Client: The target is a polymerase beta nucleotidyltransferase domain-containing protein from Saganbacteria: MRSAMIADEKTIKNSIEFIKDKISPEKIYLFGSYAKGNPTAASDLDFLIIKTTTLPKHKRAWPLYSLDKSKKIGFPIGIDFIVYTPEEFNIQINEPNSLAGEVARTGKLLYERK

The starting antibody Fv, with each chain numbered sequentially, is: VH: EVKLEESGGGLVQPGGSMKLSCAASGFKYGYPPIDWVRQSPEKGLEWVAEIYLEKDDGAIHYAESVKGRFTVSRDDSKSSVYLQMNSLRAEDTGIYYCSGLQQKYWGQGTLVTVSA VL: QVVLTQSPGIMSASPGEKVTITCSASSSVLLVYWFQQKPGTSPKLWIYSTDNLASGVPARFRGSGSGTSYSLTISRMEAEDAATYYCQQQSLSQHTFGGGTKLEIK

Computed backbone of the complex, before any changes:
């Protein structure tokens, strides 16, 4: 049975710290229904993470799907981690139907490395 | 170039109605959510409402102070957002701005005066 | 609903002075934004996502904070920095502003 609860700001904050600890990203965006303020209990938290890396896309998020995710985030919820390089984001941002385009319109920048 | 332009303000009696318009164009990555923010000497800046494009789930959010009295809508064919204000009160007096992309861009504002 | 309280409401600073404006939230928030407004103009986004300077904002400005306590700091006041500054929280479905801080040059 899936949780009937919507993630709160504490869960989002814990997710940011978890992502930073695991992969040291340049930026973290929230997107999807949580960023638009209309999540349901069935909604996943959706993060677009910007990280300089040579790894292929399907390997970039692997450390984030570790067994300790639930402990660190503190809330059993579906979370989608998508990792782009800065170059990929900057190229795709010009395509209005792309994920980067959606994030440019409705995403929320939660973290940017100094 | 991003351009936001409010119109429709003026003088209205308490209990009356008024509809504001915001023409919004020039957004590089598609049309973002548009917000209404008002300003008065007594309260400073006050967020009023936000509306998402229909293809971005069409979410609509209101400040508690205006729920039930104000309705925000959009006409995508005109690249415009509207604020229908009903049951107006003296405390609704202020300059009404539309803004876009999480208040990065602002229009010049339109004055609404609610006075007997 | 989250209430943001700015302090002080009004302050003066001499050129070269360090300025700190605070924004306290009634409950924990994720991010705080800052806006600068000069008389007769629309607000301008000044600091976004707590500590990122908007385009064109001088490097003497800094944003910081977390939880319920946030601040805007000017390392050395300049005459052009005289303005009203507003903090804002942008939660997932509600956005609230602080009451503003009017910063004057001595």
């Amino acid at each position: 049975m899936r949780s009937a609860m919507i993630a709160d700001e504490k869960t989002i904050k814990n997710s940011i710290e978890f992502i930073k600890d695991k992969i040291s990203p340049e930026k973290i965006y929230l997107f999807g229904s949580y960023a638009k303020g209309n999540p349901t209990a069935a909604s996943d938290l959706d993060f677009l993470i910007i990280k300089t890396t040579t790894l292929p896309k399907h390997k970039r998020a692997w450390p984030l799907y570790s067994l300790d995710k639930s402990k660190k985030i503190g809330f059993p919820i579906g979370i989608d981690f998508i990792v782009y390089t800065p170059e990929e984001f900057n190229i795709q941002i010009n395509e209005p139907n792309s994920l980067a385009g959606e994030v440019a319109r409705t995403g929320k920048l939660l973290y940017e490395r100094k | 170039e991003v351009k936001l332009e409010e119109s429709g303000g003026g003088l209205v009696q308490p209990g009356g109605s008024m509809k504001l318009s915001c023409a919004a164009s020039g957004f590089k990555y598609g049309y973002p959510p548009i917000d209404w923010v008002r300003q008065s000497p007594e309260k400073g800046l006050e967020w009023v409402a936000e509306i998402y494009l229909e293809k971005d789930d069409g979410a609509i959010h209101y400040a508690e102070s205006v729920k039930g009295r104000f309705t925000v809508s959009r006409d995508d064919s005109k690249s415009s957002v509207y604020l229908q204000m009903n049951s107006l009160r003296a405390e609704d007096t202020g300059i009404y701005y539309c803004s876009g992309l999480q208040q990065k861009y602002w229009g010049q504002g339109t004055l609404v005066t609610v006075s007997a | 609903q989250v209430v943001l309280t700015q302090s002080p409401g009004i302050m003066s600073a001499s050129p070269g002075e360090k300025v700190t404006i605070t924004c306290s939230a009634s409950s924990s928030v994720l991010l705080v934004y800052w806006f600068q407004q000069k008389p007769g103009t629309s607000p301008k986004l000044w600091i976004y996502s707590t500590d990122n300077l908007a385009s064109g904002v001088p490097a003497r400005f800094r944003g910081s904070g977390s939880g319920t306590s946030y601040s805007l700091t000017i390392s050395r006041m300049e005459a052009e920095d005289a303005a009203t500054y507003y903090c804002q929280q942008q939660s997932l479905s509600q956005h609230t502003f602080g009451g503003g801080t009017k910063l004057e040059i001595k």

Consultant: All structures and binding changes here are computed by a model, not measured.

Client: Is heavy-chain Y31L + Y52F + light-chain L92G predicted to strengthen or weaken binding?

Consultant: Predicted to weaken it greatly, leaving no reliable pose. In the starting design, Y31 grazes target R105, Y52 hydrogen-bonds to the target's A35 backbone and packs against K36 and T106, and L92 rests on target Y34. This mutant cannot show which change matters.

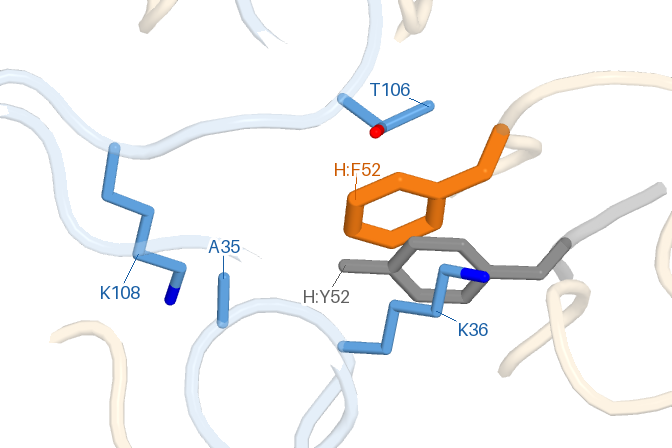
Heavy-chain Y52F beside target A35, K36 and T106, with the old side chain gray, the new one orange and target residues blue. The close-ups each come from a single predicted structure, whose polar contacts are dashed; the discussion ignores those that don't recur across predictions.

Client: Does heavy-chain P32R + light-chain S93R help or hurt?

Consultant: It hurts predicted binding badly, and no convincing pose emerges. P32 only brushes target R105, and S93 target G37. Arginine near R105 could be repelled, and removing proline could loosen CDR-H1.

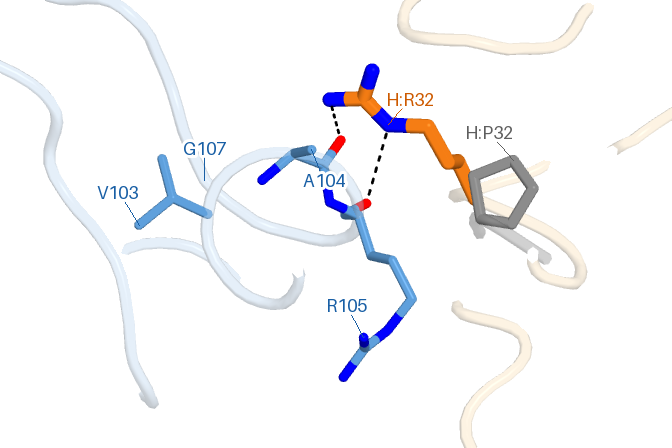
Heavy-chain P32R near target A104 and R105.

Client: Describe the change in predicted affinity from light-chain L30Y + L31F.

Consultant: Predicted affinity falls sharply. These CDR-L1 leucines cover target E9, I12, K13 and L110. The aromatics keep most of that and reach target A7 and D8, but the heavy chain loses contacts with target A35 and K36. The bulkier rings may shift the whole antibody.

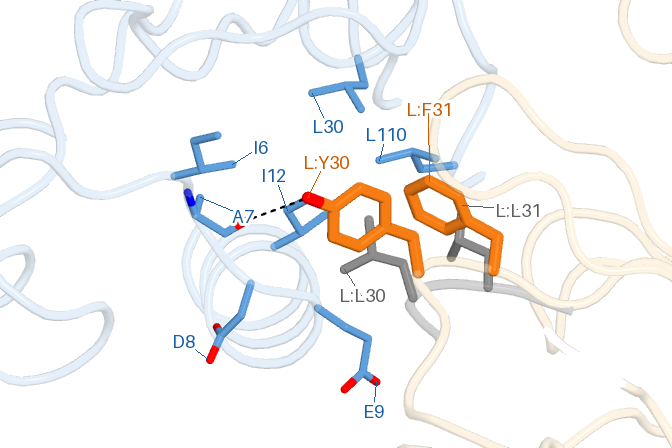
Light-chain L30Y + L31F near target A7, E9, I12 and L110, with the old binder laid onto the new pose.

Client: Should heavy-chain Y29F + Q102M strengthen or weaken binding?

Consultant: It is predicted to weaken it severely, with no dependable pose. Y29 lies against target I93 and A104, while Q102 in CDR-H3 hydrogen-bonds to the target's G107 backbone. Methionine lacks glutamine's amide, a plausible cost, though the missing tyrosine hydroxyl may also count.

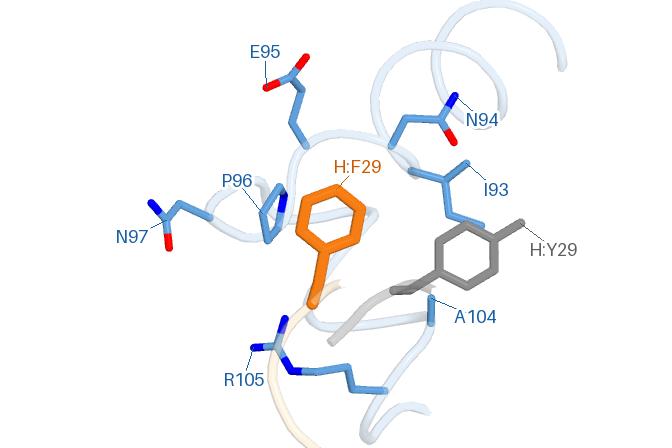
Heavy-chain Y29F near target I93 and A104, overlaid on the earlier pose.

Client: Does heavy-chain Y29R + P33I help or hurt?

Consultant: It hurts considerably in the model, which cannot place the antibody reliably. Arginine replaces the ring covering nonpolar target I93 and A104, and isoleucine replaces the proline against target T106. Either could disrupt CDR-H1 packing.

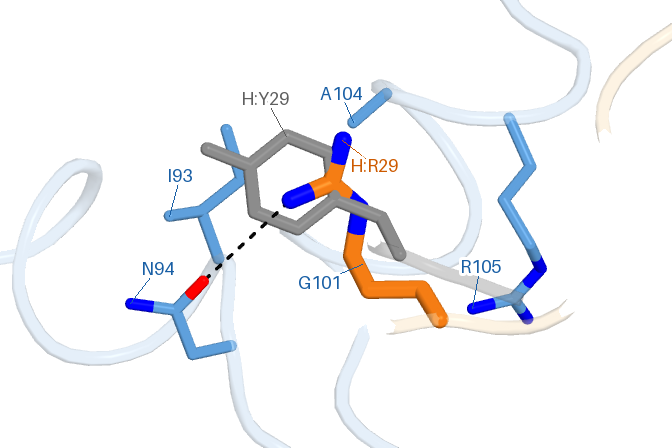
Heavy-chain Y29R near target I93, A104 and R105.

Client: How does predicted affinity change with heavy-chain D57E?

Consultant: It falls steeply, and the pose becomes uncertain. D57 in CDR-H2 packs against target K36 and forms a salt bridge with it. Glutamate keeps the charge but adds a methylene, so the fit probably depends on length.

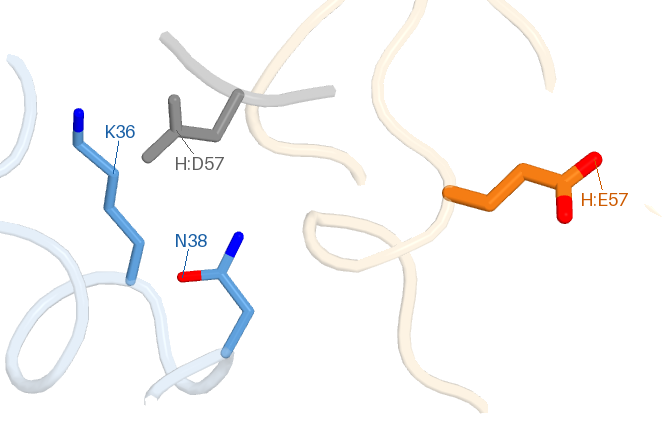
Heavy-chain D57E near target K36 and N38, overlaid on the earlier pose.

Client: Is heavy-chain D57T + light-chain N52T expected to strengthen or weaken binding?

Consultant: Expected to weaken it greatly, again without a credible pose. Threonine is short but neutral, so it cannot replace the salt bridge to target K36. N52 only skims target E112 and K114, making D57T the likelier cause, though not an isolated one.

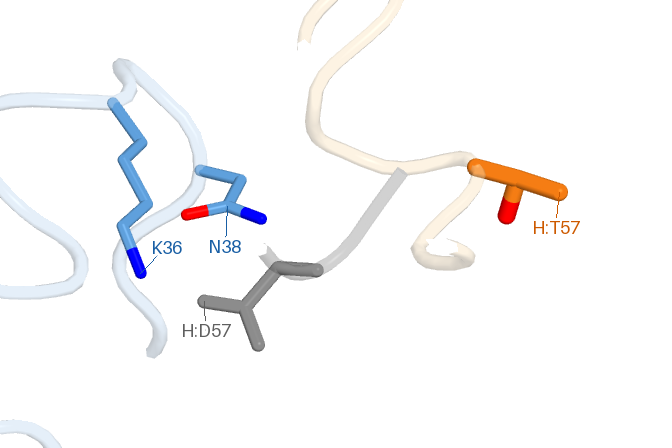
Heavy-chain D57T near target K36 and N38, overlaid on the earlier pose.

Client: Does heavy-chain Y52F alone help or hurt?

Consultant: It helps predicted binding and becomes the current lead. The hydrogen bond to target A35 disappears, while the ring stays against target K36 and T106. Perhaps that bond does not repay the cost of stripping water from the hydroxyl. The first mutant's loss therefore seems to involve its other substitutions.

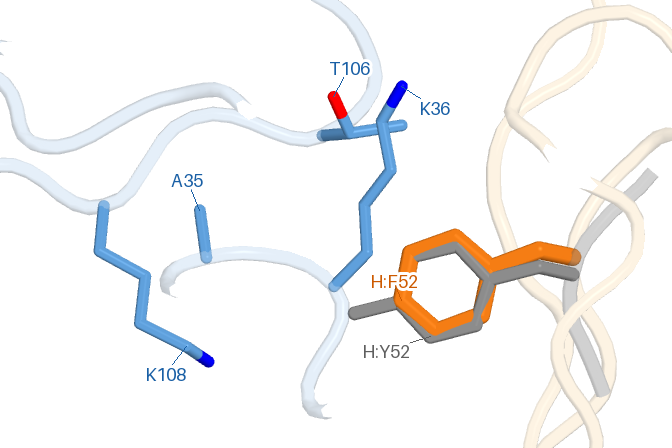
Heavy-chain Y52F beside target A35, K36 and T106.

Client: Describe the predicted affinity change when the current lead gains heavy-chain L101E + light-chain S93N.

Consultant: Predicted affinity rises, and both carry forward. In the preceding lead, L101 just grazes target A104 and R105, and glutamate makes no lasting contact. N93 sits against target G37, as serine does. The contacts do not explain the gain, though an acid may suit the nearby positive charge.

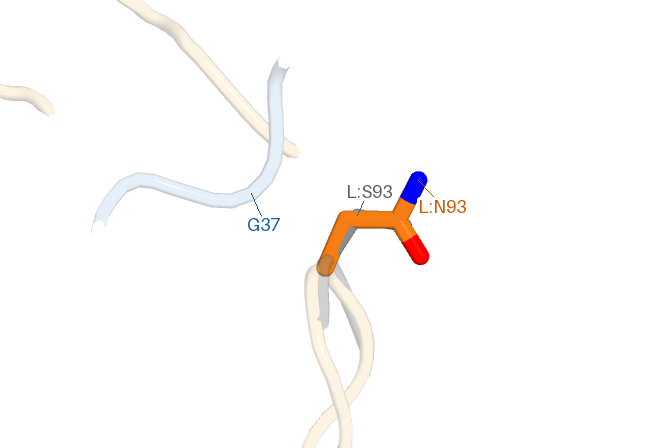
Light-chain S93N beside target G37.

Client: Is heavy-chain Y31N + E101K + light-chain V29I predicted to strengthen or weaken binding?

Consultant: Predicted to weaken it, so the current lead stays. Contacts remain marginal: N31 still brushes target R105, K101 now grazes target A104, and I29 skims target K13 as well as E9. Reversing the charge near this basic surface may contribute.

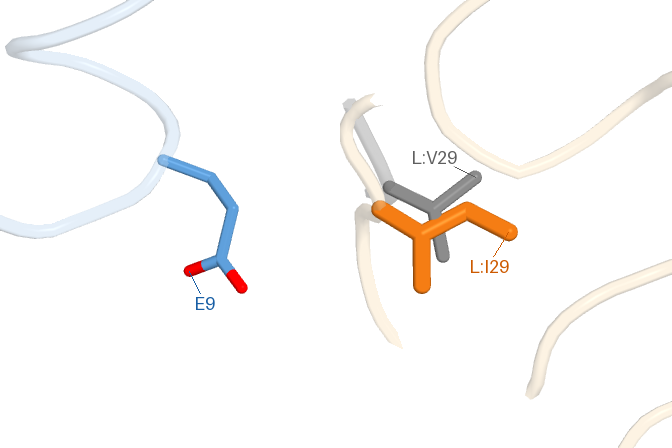
Light-chain V29I near target E9.

Client: Does heavy-chain P32E + Q102L + light-chain N52Q help or hurt?

Consultant: It hurts predicted binding heavily, with no trustworthy pose. Leucine cannot reproduce Q102's hydrogen bond to target G107, and glutamine lengthens N52, which hydrogen-bonds to target K114 in the current lead. An acid at heavy-chain 32, near target R105, does not rescue the combination.

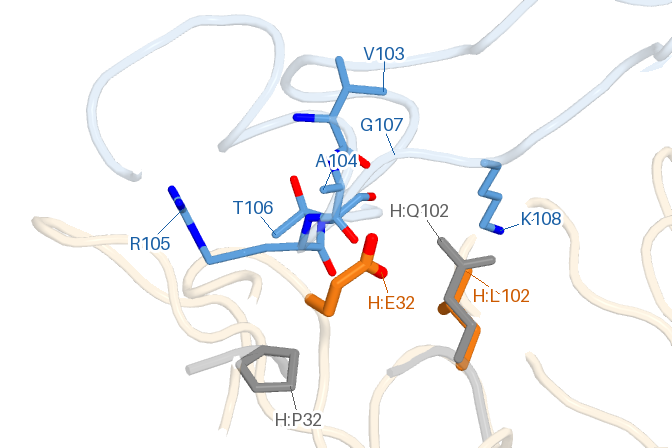
Heavy-chain Q102L + P32E near target R105 and G107, overlaid on the earlier pose.

Client: What happens to predicted affinity with heavy-chain P32R + A59W?

Consultant: It drops sharply, and the model finds no convincing placement. Little A59 sits against target N38, where tryptophan may not fit. P32R also appears in an earlier weakened mutant, so it could be responsible instead.

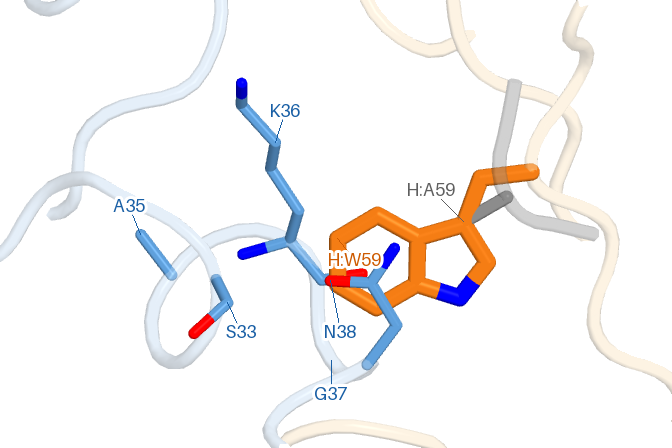
Heavy-chain A59W near target K36, G37 and N38, overlaid on the earlier pose.

Client: Should heavy-chain P32L + F52M + D57E strengthen or weaken binding?

Consultant: The prediction is much weaker binding and an unresolved pose. Flexible methionine replaces the ring against target K36 and T106, and the CDR-H1 proline goes. But D57E alone unsettles the starting design, so disturbing its salt bridge with target K36 might suffice.

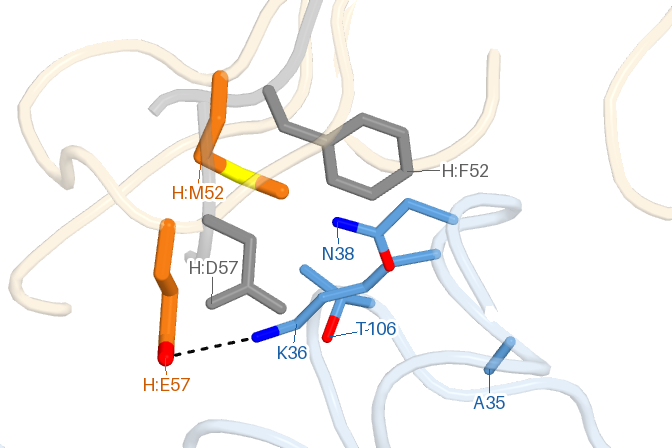
Heavy-chain F52M + D57E near target K36 and T106.

Client: Does heavy-chain K28P + light-chain Q90D + L92F help or hurt?

Consultant: It helps predicted binding, and all three join the current lead. In CDR-L3, Q90 scarcely reaches target K108, whereas D90 packs against it and forms a salt bridge. F92 trades leucine's contact with target Y34 for target L30 and K108. An acid for the lysine's charge and a ring for its carbon chain look complementary.

P28 loses lysine's faint contact with target N94, while neighboring heavy-chain Y29 gains a backbone hydrogen bond to target R105, perhaps through a stiffer loop. No single substitution can take the credit.

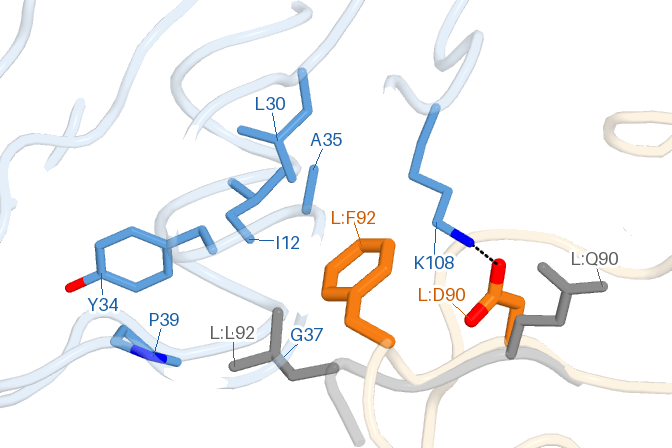
Light-chain L92F + Q90D near target L30, Y34 and K108.

Client: Describe the change in predicted affinity from heavy-chain G30K + light-chain V29P.

Consultant: Predicted affinity falls a long way. K30, like glycine, only brushes target R105, and P29 loses valine's slight contact with target E9. Light-chain L31 gains contact with target K108, but heavy-chain Y29 loses its bond to R105, and heavy-chain D56 loses both its R105 salt bridge and its packing on target T106. Charge repulsion or altered loop shapes could explain this.

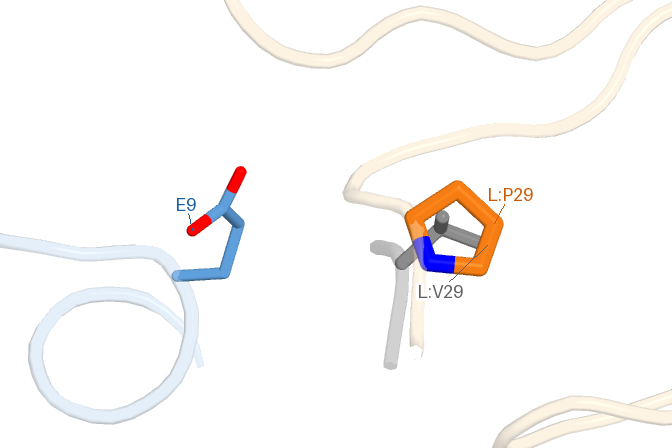
Light-chain V29P near target E9.

Client: Is light-chain F92G predicted to strengthen or weaken binding?

Consultant: Predicted to weaken it greatly. Packing against target L30 and K108 gives way to glancing contacts with target Y34, K36, G37 and K108. Light-chain L30 picks up target L110, but heavy-chain A59 leaves target N38. Position 92 apparently needs a substantial side chain, which may also explain the first mutant.

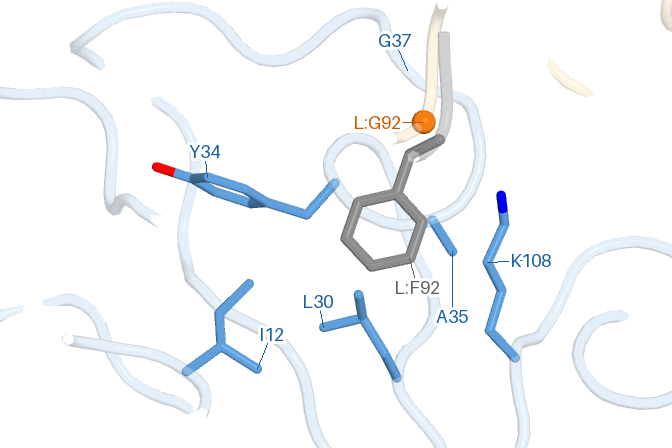
Light-chain F92G near target L30, Y34 and K108.

Client: Which design comes out best?

Consultant: The one carrying heavy-chain K28P + Y52F + L101E and light-chain Q90D + L92F + S93N. Its predicted binding is far better than the start's, with a confidently modelled interface.

Its sequence is: VH: EVKLEESGGGLVQPGGSMKLSCAASGFPYGYPPIDWVRQSPEKGLEWVAEIFLEKDDGAIHYAESVKGRFTVSRDDSKSSVYLQMNSLRAEDTGIYYCSGEQQKYWGQGTLVTVSA VL: QVVLTQSPGIMSASPGEKVTITCSASSSVLLVYWFQQKPGTSPKLWIYSTDNLASGVPARFRGSGSGTSYSLTISRMEAEDAATYYCQQDSFNQHTFGGGTKLEIK

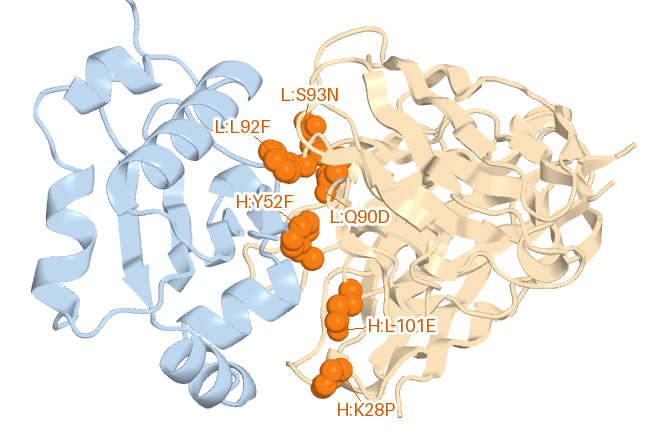
The final complex, with the target pale blue, the antibody pale orange and side chains that differ from the start as orange spheres.

Client: What does this target want from a binder?

Consultant: The predictions favor acids facing its basic residues: heavy-chain D57 at target K36, heavy-chain D56 at R105, light-chain D90 at K108 and light-chain D51 at K114. Only D57 is tested alone, and there aspartate beats glutamate.

They also favor rings on nonpolar surfaces: heavy-chain F52 against target K36 and T106, light-chain F92 against target L30 and K108, and heavy-chain Y29 against target I93 and A104.

With less certainty, since these positions change only in combinations, they favor keeping leucines at light-chain 30 and 31, a small heavy-chain A59, heavy-chain Q102's hydrogen bond to target G107, and the glycine and prolines of CDR-H1. They argue against adding positive charge near target R105, crowding CDR-L1 with aromatics, or stripping light-chain 92 down to glycine.